Designing a minibinder against a mycobacterial nuclease

The target was a nuclease from the Mycobacteriaceae, possibly one domain of a larger protein, and the binder was a helical miniprotein of 63 residues.

Target sequence: MTAAAVLQCAVGVTSTVPAAHAVPIVTTATVLKIVDGDTVDVKDDQRGRLRIRLLGIDTPETKKPGYTVGCWGAQATDFATSTLLGQRVAVTPDPPQGTYDRYGRTLAYLVKADGWNYSVEAARAGTAKSYVYHNKPVTEYPVIRAAEQEAIAAKRGLWGAPCFGITDSVPG

Starting binder: QDDDDDEEEHRRFGRSLLQYGRRNGFPGIPAHVDRMTDAEIMAFIESMSNESFEELVARYKAR

Predicted starting complex, target first:
Amino acid sequence: MTAAAVLQCAVGVTSTVPAAHAVPIVTTATVLKIVDGDTVDVKDDQRGRLRIRLLGIDTPETKKPGYTVGCWGAQATDFATSTLLGQRVAVTPDPPQGTYDRYGRTLAYLVKADGWNYSVEAARAGTAKSYVYHNKPVTEYPVIRAAEQEAIAAKRGLWGAPCFGITDSVPG
Amino acid sequence: QDDDDDEEEHRRFGRSLLQYGRRNGFPGIPAHVDRMTDAEIMAFIESMSNESFEELVARYKAR
Repeated sequence: MTAAAVLQCAVGVTSTVPAAHAVPIVTTATVLKIVDGDTVDVKDDQRGRLRIRLLGIDTPETKKPGYTVGCWGAQATDFATSTLLGQRVAVTPDPPQGTYDRYGRTLAYLVKADGWNYSVEAARAGTAKSYVYHNKPVTEYPVIRAAEQEAIAAKRGLWGAPCFGITDSVPG
Repeated sequence: QDDDDDEEEHRRFGRSLLQYGRRNGFPGIPAHVDRMTDAEIMAFIESMSNESFEELVARYKAR
């Protein structure tokens, strides 16, 4: 039953503002390699191999020369691996952030066909912190921050033992 | 194909970008790129306007 033009909640019909349609998001790339929890390589159908720096999050460092592995860094990489490796994704830009960071990595969200956004879900899982570069929040920052707050409240992932939110790598 | 390829590419990206720009006539690239340290290369890249940087990177990746 379709009730498009008239706002009526009819009793016993089906409750009825139809969900208008969760149109699947068109995926355009395959995840080839997990570098760490916030950096992955994809094969983009049009552009070939891209290195993606995931927007709006920062994960503990695992590969900084001369520094310790940040607490929960391996777990953040495992989360990216289990959720992204081999998967089809949309490579979604955030135009106010620009296309590339200063290391030439492509700035993007990775989003699965059902709308699953890696930056949001890594924050929710407690494998990433929300991140703002030079006081310029990403478009999805409110959603990423809310997911992070959920993880904080639940003491999930890096917010629980043994890190208790402390994930910094240090020299040495 | 571990993380060591990524680290090396990361360190070298800035130098390759500016060398490409100099070789191909991109305006504003220092004449002495080949003698700049990695720190000087990164400082120059950080100083570029976003517009110039985006254009240079787009050309570089299309080469």

The site lay mostly in the target's loops, notably G98 to R105, with K33, V35 and R51 on strands. All structures here, and all gains, losses and null effects, were computed rather than measured. Each trial made substitutions in the baseline, the best binder so far, and was compared with it.

The first trial made F53→L/A58→I/K61→R in helix 3. F53 had packed against the target's Y100, D101 and R102, A58 had grazed Y100, and K61 had rested on Y100 while hydrogen bonding to the G104 backbone. The combination was a large predicted loss for binding. No reliable pose emerged, and the blame could not be divided.

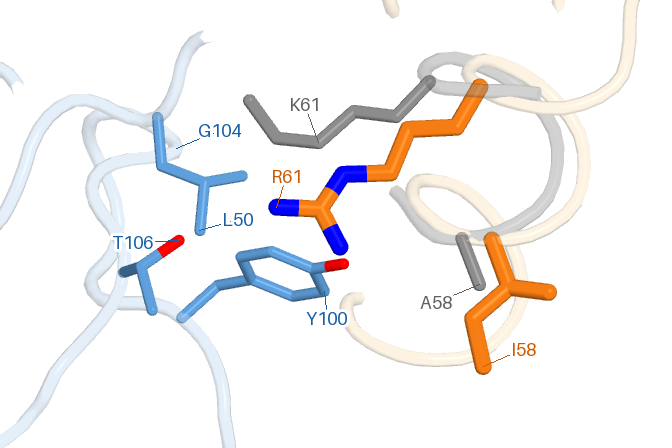
K61→R and A58→I, overlaid on the earlier pose near target Y100 and G104, with old side chains gray, new ones orange and target residues blue. Only one of the repeated predictions is pictured each time, with dashes for its possible hydrogen bonds; some don't hold up in repeat predictions, and the text doesn't count them.

Trial 2 made F53→N alone, replacing the ring that lay against the target's Y100, D101 and R102. Predicted binding dropped sharply, and the binder could not be placed with confidence. A small polar amide probably could not cover the same surface.

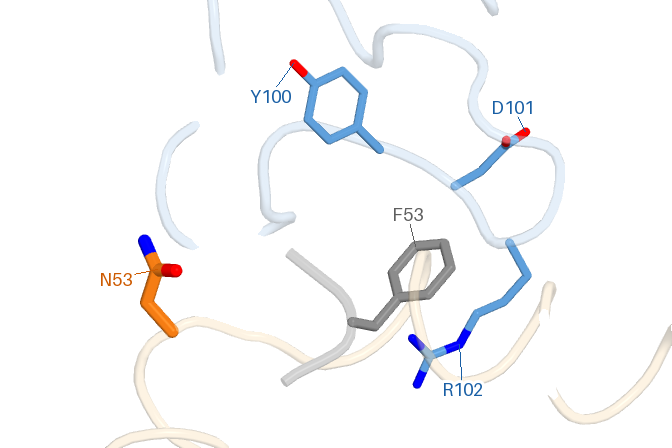
F53→N, overlaid on the earlier pose beside target Y100, D101 and R102.

Trial 3 made K61→N, where lysine had touched the target's Y100 and G104. The modelled association seemed to deteriorate greatly, again without a trustworthy pose. Asparagine was probably too short to lie along the tyrosine and reach the glycine backbone.

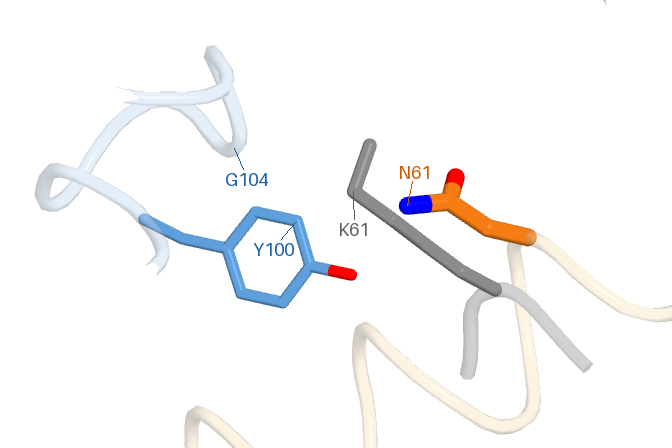
K61→N beside target Y100 and G104.

Trial 4 made D2→S/M48→S/E54→Q. D2 had brushed the target's K33, and M48 had made a backbone hydrogen bond to R102. E54 had packed on G98 and T99, hydrogen bonding to T99 and to the backbone of T99 and Y100. The computed strength of binding persisted, so the baseline stood. Neither serine made lasting contact, while Q54 kept the backbone bonds. Opposing effects might have cancelled.

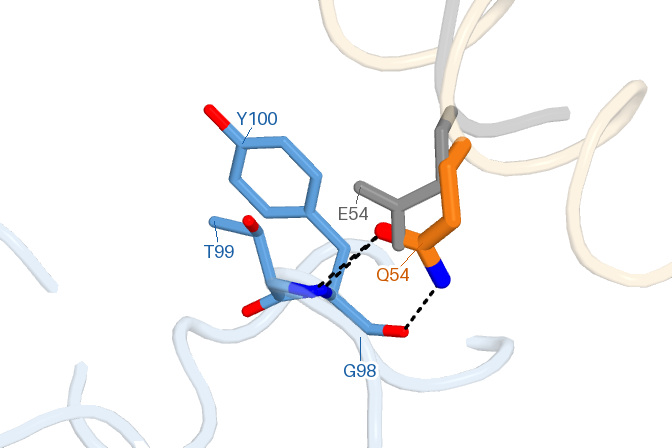
E54→Q beside target G98, T99 and Y100.

Trial 5 made D6→S/V57→T. In helix 1, D6 had formed a salt bridge with the target's R51, and in helix 3, V57 had packed on Y100. What the prediction showed was much tighter binding, and this became the baseline. S6 only skimmed V35 and R51, T57 still met Y100, and the binder's I45 gained a backbone hydrogen bond to R102. The salt bridge was apparently dispensable, but neither substitution could be credited alone.

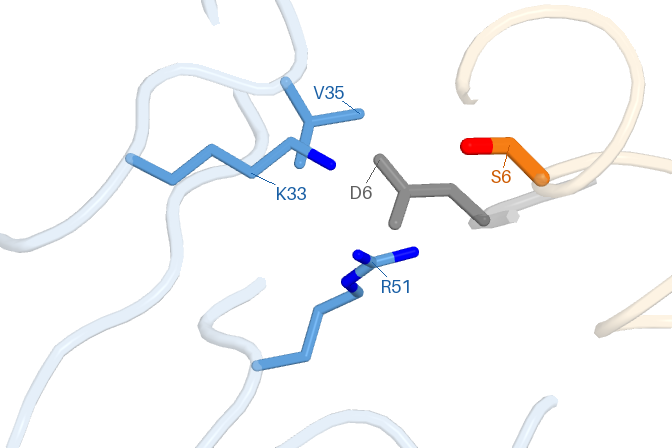
D6→S near target K33, V35 and R51.

Trial 6 made D4→E, at a helix 1 position without lasting target contact. It was predicted to be binding-neutral and was not kept. The longer acid found no partner either.

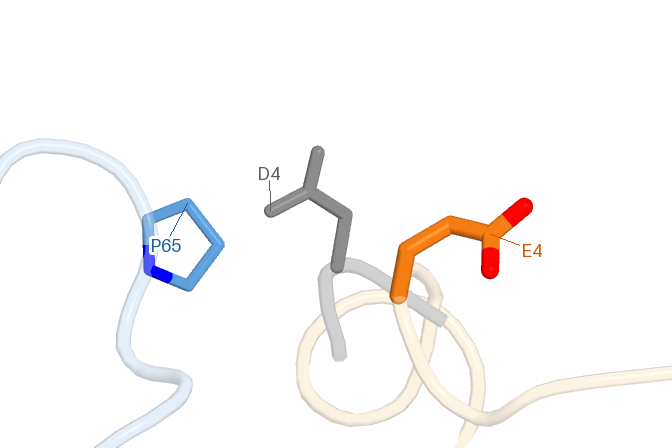
D4→E near target P65.

Trial 7 made E7→L/F13→E/E54→T. E7 had rested on the target's P65, F13 on Y103 and G104, and E54 had bonded to T99 and Y100. Computed binding fell steeply, leaving no dependable pose. Putting a charge in place of a packed ring was one plausible cause, shortening residue 54 another.

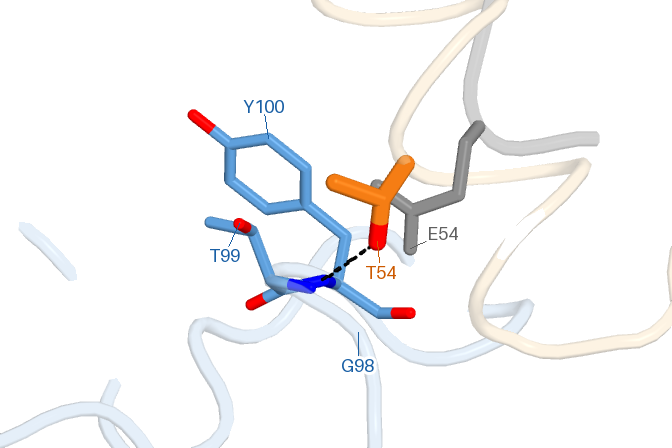
E54→T beside target G98, T99 and Y100.

Trial 8 made D2→Y/I45→D/F53→E. D2 had grazed the target's K33, while I45, in helix 2, and F53 had both packed on R102. The association seemed far weaker in the model, with no convincing placement. Acids can pair with arginine, but here they may have cost essential nonpolar packing.

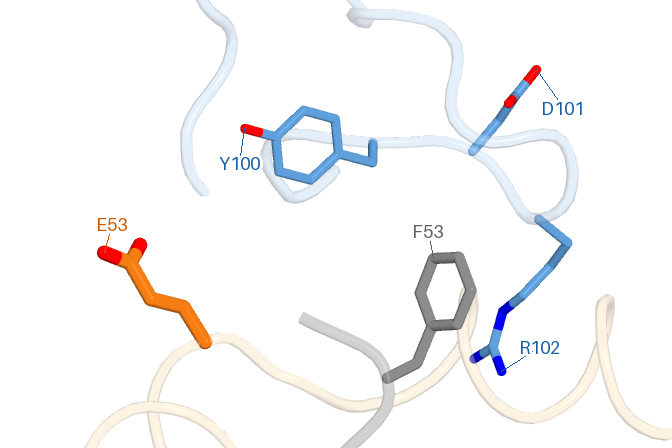
F53→E, overlaid on the earlier pose beside target Y100, D101 and R102.

Trial 9 made E54→Q alone, where glutamate had engaged the target's G98, T99 and Y100. The predicted strength of binding grew, and the variant became the baseline. Q54 packed on G98 and Y100 and kept the bonds to the T99 and Y100 backbone, though the other T99 bond and the binder's N50 bond to R102 vanished. A neutral amide may be cheaper to bury against backbone than a charge. In trial 4, the accompanying serines or the older baseline may have masked this benefit.

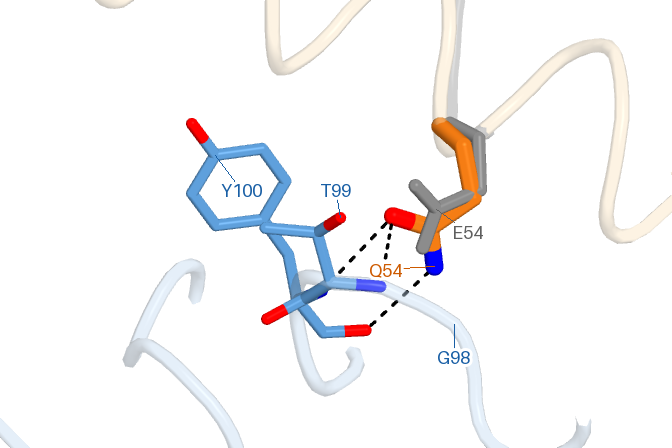
E54→Q with target G98, T99 and Y100.

Trial 10 made H10→K in helix 1, where histidine had packed on the target's Y103. The prediction was tighter binding, and K10 was carried forward. Lysine kept that packing, and the binder's F13 now reached R102, perhaps reflecting a closer fit. Yet K10 sat near the target's R105, and the binder's E7 near its E61, both like-charge pairs, so the contacts did not fully explain the gain.

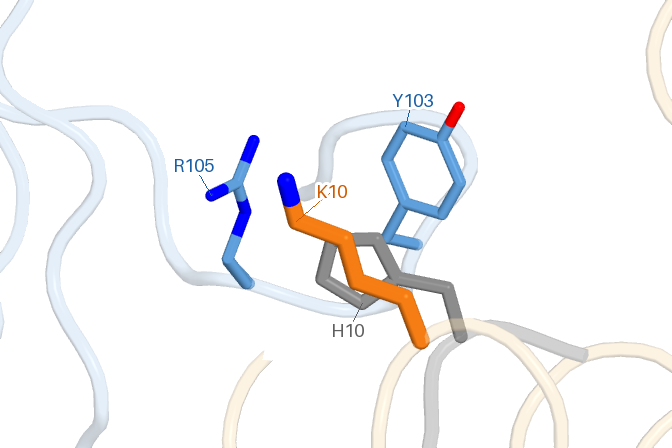
H10→K beside target Y103 and R105.

Trial 11 made S49→P in the loop before helix 3, where serine had skimmed the target's R102. The change was binding-neutral by computation and was set aside. Proline touched just as lightly, and the return of the binder's N50 bond to R102 brought no evident benefit.

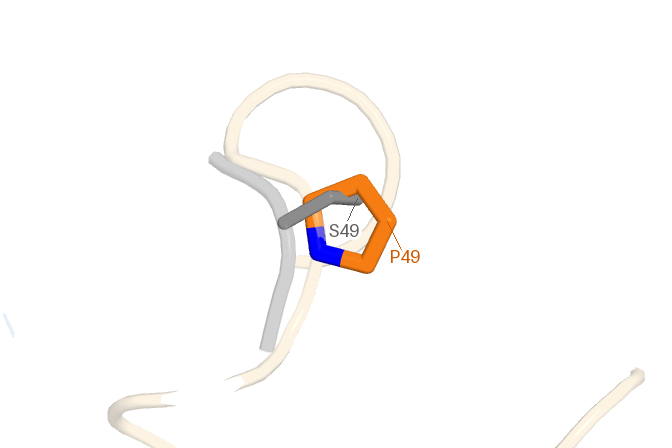
S49→P, with no target residue near enough to draw.

Trial 12 made K10→R/F13→Q/F53→K. K10 had lain on the target's Y103, F13 on R102 to G104, and F53 on Y100 to R102. Predicted binding dropped heavily, and no pose was credible. Losing both rings was the likeliest reason, though the substitutions were not separated.

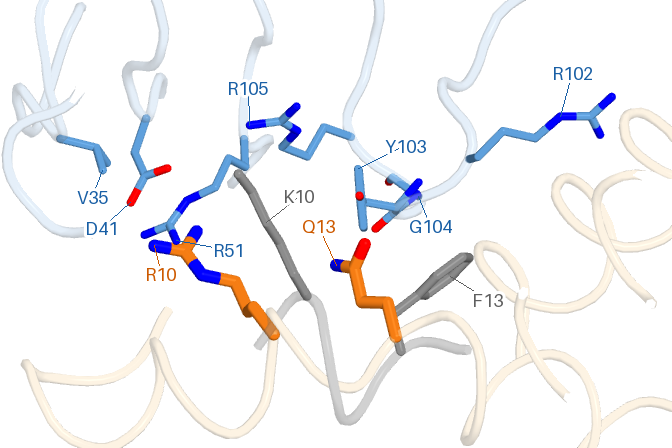
K10→R and F13→Q, overlaid on the earlier pose near target R102, Y103, G104 and R105.

Trial 13 made R22→L, at a helix 1 position with no persistent target contact. The modelled association seemed to hold, and the baseline was unchanged. Leucine likewise stayed out of the interface.

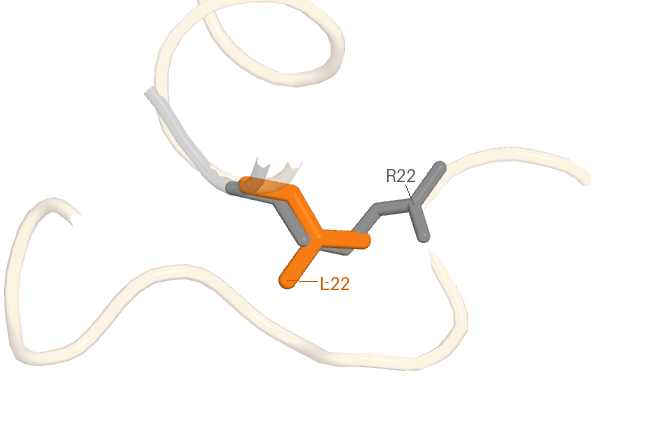
R22→L, with no target residue close enough to show.

Trial 14 made F13→I, where the ring had spanned the target's R102, Y103 and G104. The computed strength of binding shrank greatly. Isoleucine reached only Y103, and new packing of the binder's M42 on R102 did not compensate. Hydrophobicity alone seemed insufficient without the broad, flat ring.

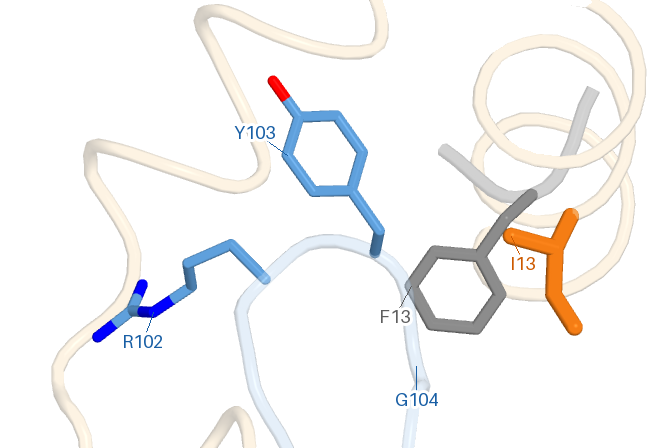
F13→I beside target R102, Y103 and G104.

Trial 15 made F53→L alone, replacing the ring on the target's Y100, D101 and R102. The prediction was looser binding. Leucine lost Y100 and only brushed the other two, though the binder's M42 again picked up R102. The loss was milder than with asparagine on an earlier baseline, suggesting that a smaller nonpolar group could partly stand in.

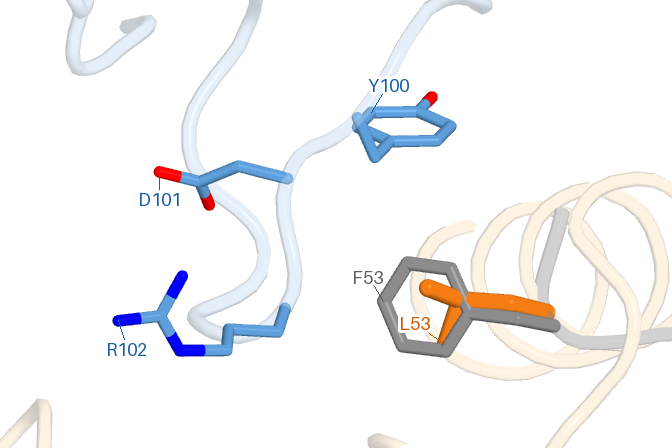
F53→L beside target Y100, D101 and R102.

Trial 16 made D3→E, at a position that by then had no stable target contact. It was computed to be binding-neutral and was not adopted. Glutamate just reached the target's K33, apparently too lightly to matter.

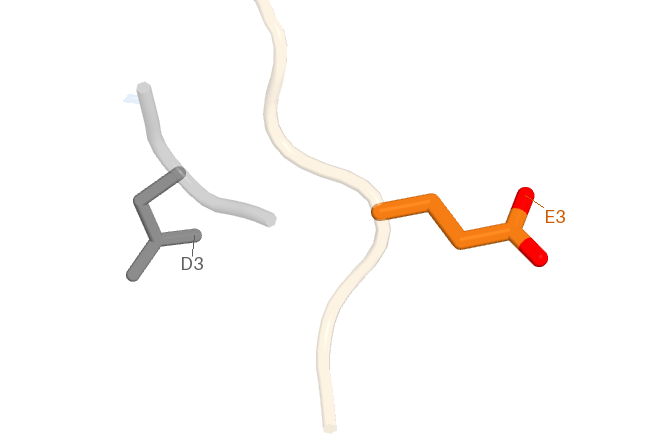
D3→E, with the old binder overlaid on the new pose and no target residue near enough to draw.

Trial 17 made R22→L/M42→Q/N50→D. R22 had lacked steady contact, M42 in helix 2 had packed on the target's Y103, and N50 in helix 3 had grazed Q97, G98 and R102. Predicted binding rose, and all three were kept. Q42 retained Y103 and hydrogen bonded to the R102 backbone, while D50 formed a salt bridge with R102. The binder's E46 also gained a backbone bond to R102, though F13 lost contact with it. Since R22→L alone had been neutral, the gain probably came from position 42, position 50 or both.

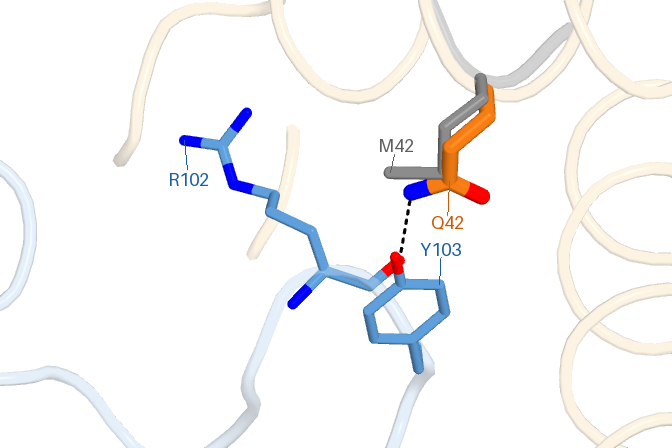
M42→Q beside target R102 and Y103.

This variant was the best overall. It carried D6→S/H10→K/R22→L/M42→Q/N50→D/E54→Q/V57→T and was predicted to bind far better than the starting design, with a confidently modelled interface.

Final binder: QDDDDSEEEKRRFGRSLLQYGLRNGFPGIPAHVDRMTDAEIQAFIESMSDESFQELTARYKAR

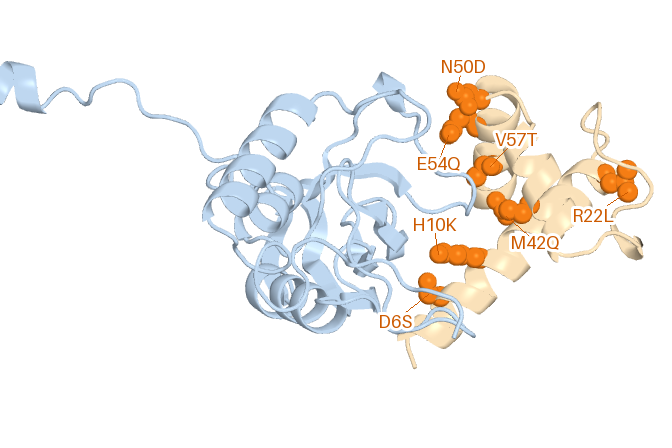
The final complex, with the target pale blue, the binder pale orange and the changed side chains as orange spheres.

The predictions favored a binder that gripped the target's loop from G98 to G104. They favored phenylalanine at binder position 13, against Y103 and G104, and at 53, against Y100 to R102. They also favored long lysines at 10, on Y103, and at 61, on Y100 and G104, with a neutral glutamine at 54 bonding to the loop's backbone. The target's R102 was best surrounded by packing from binder I45 and E46, hydrogen bonds from Q42, I45, E46 and M48, and a salt bridge from D50. Support for Q42 and D50, as for S6 and T57, came only from combined substitutions.

The changes tried at binder positions 3, 4, 22 and 49 mattered little. What the predictions argued against was replacing either phenylalanine with an aliphatic, polar or charged side chain, or shortening K61.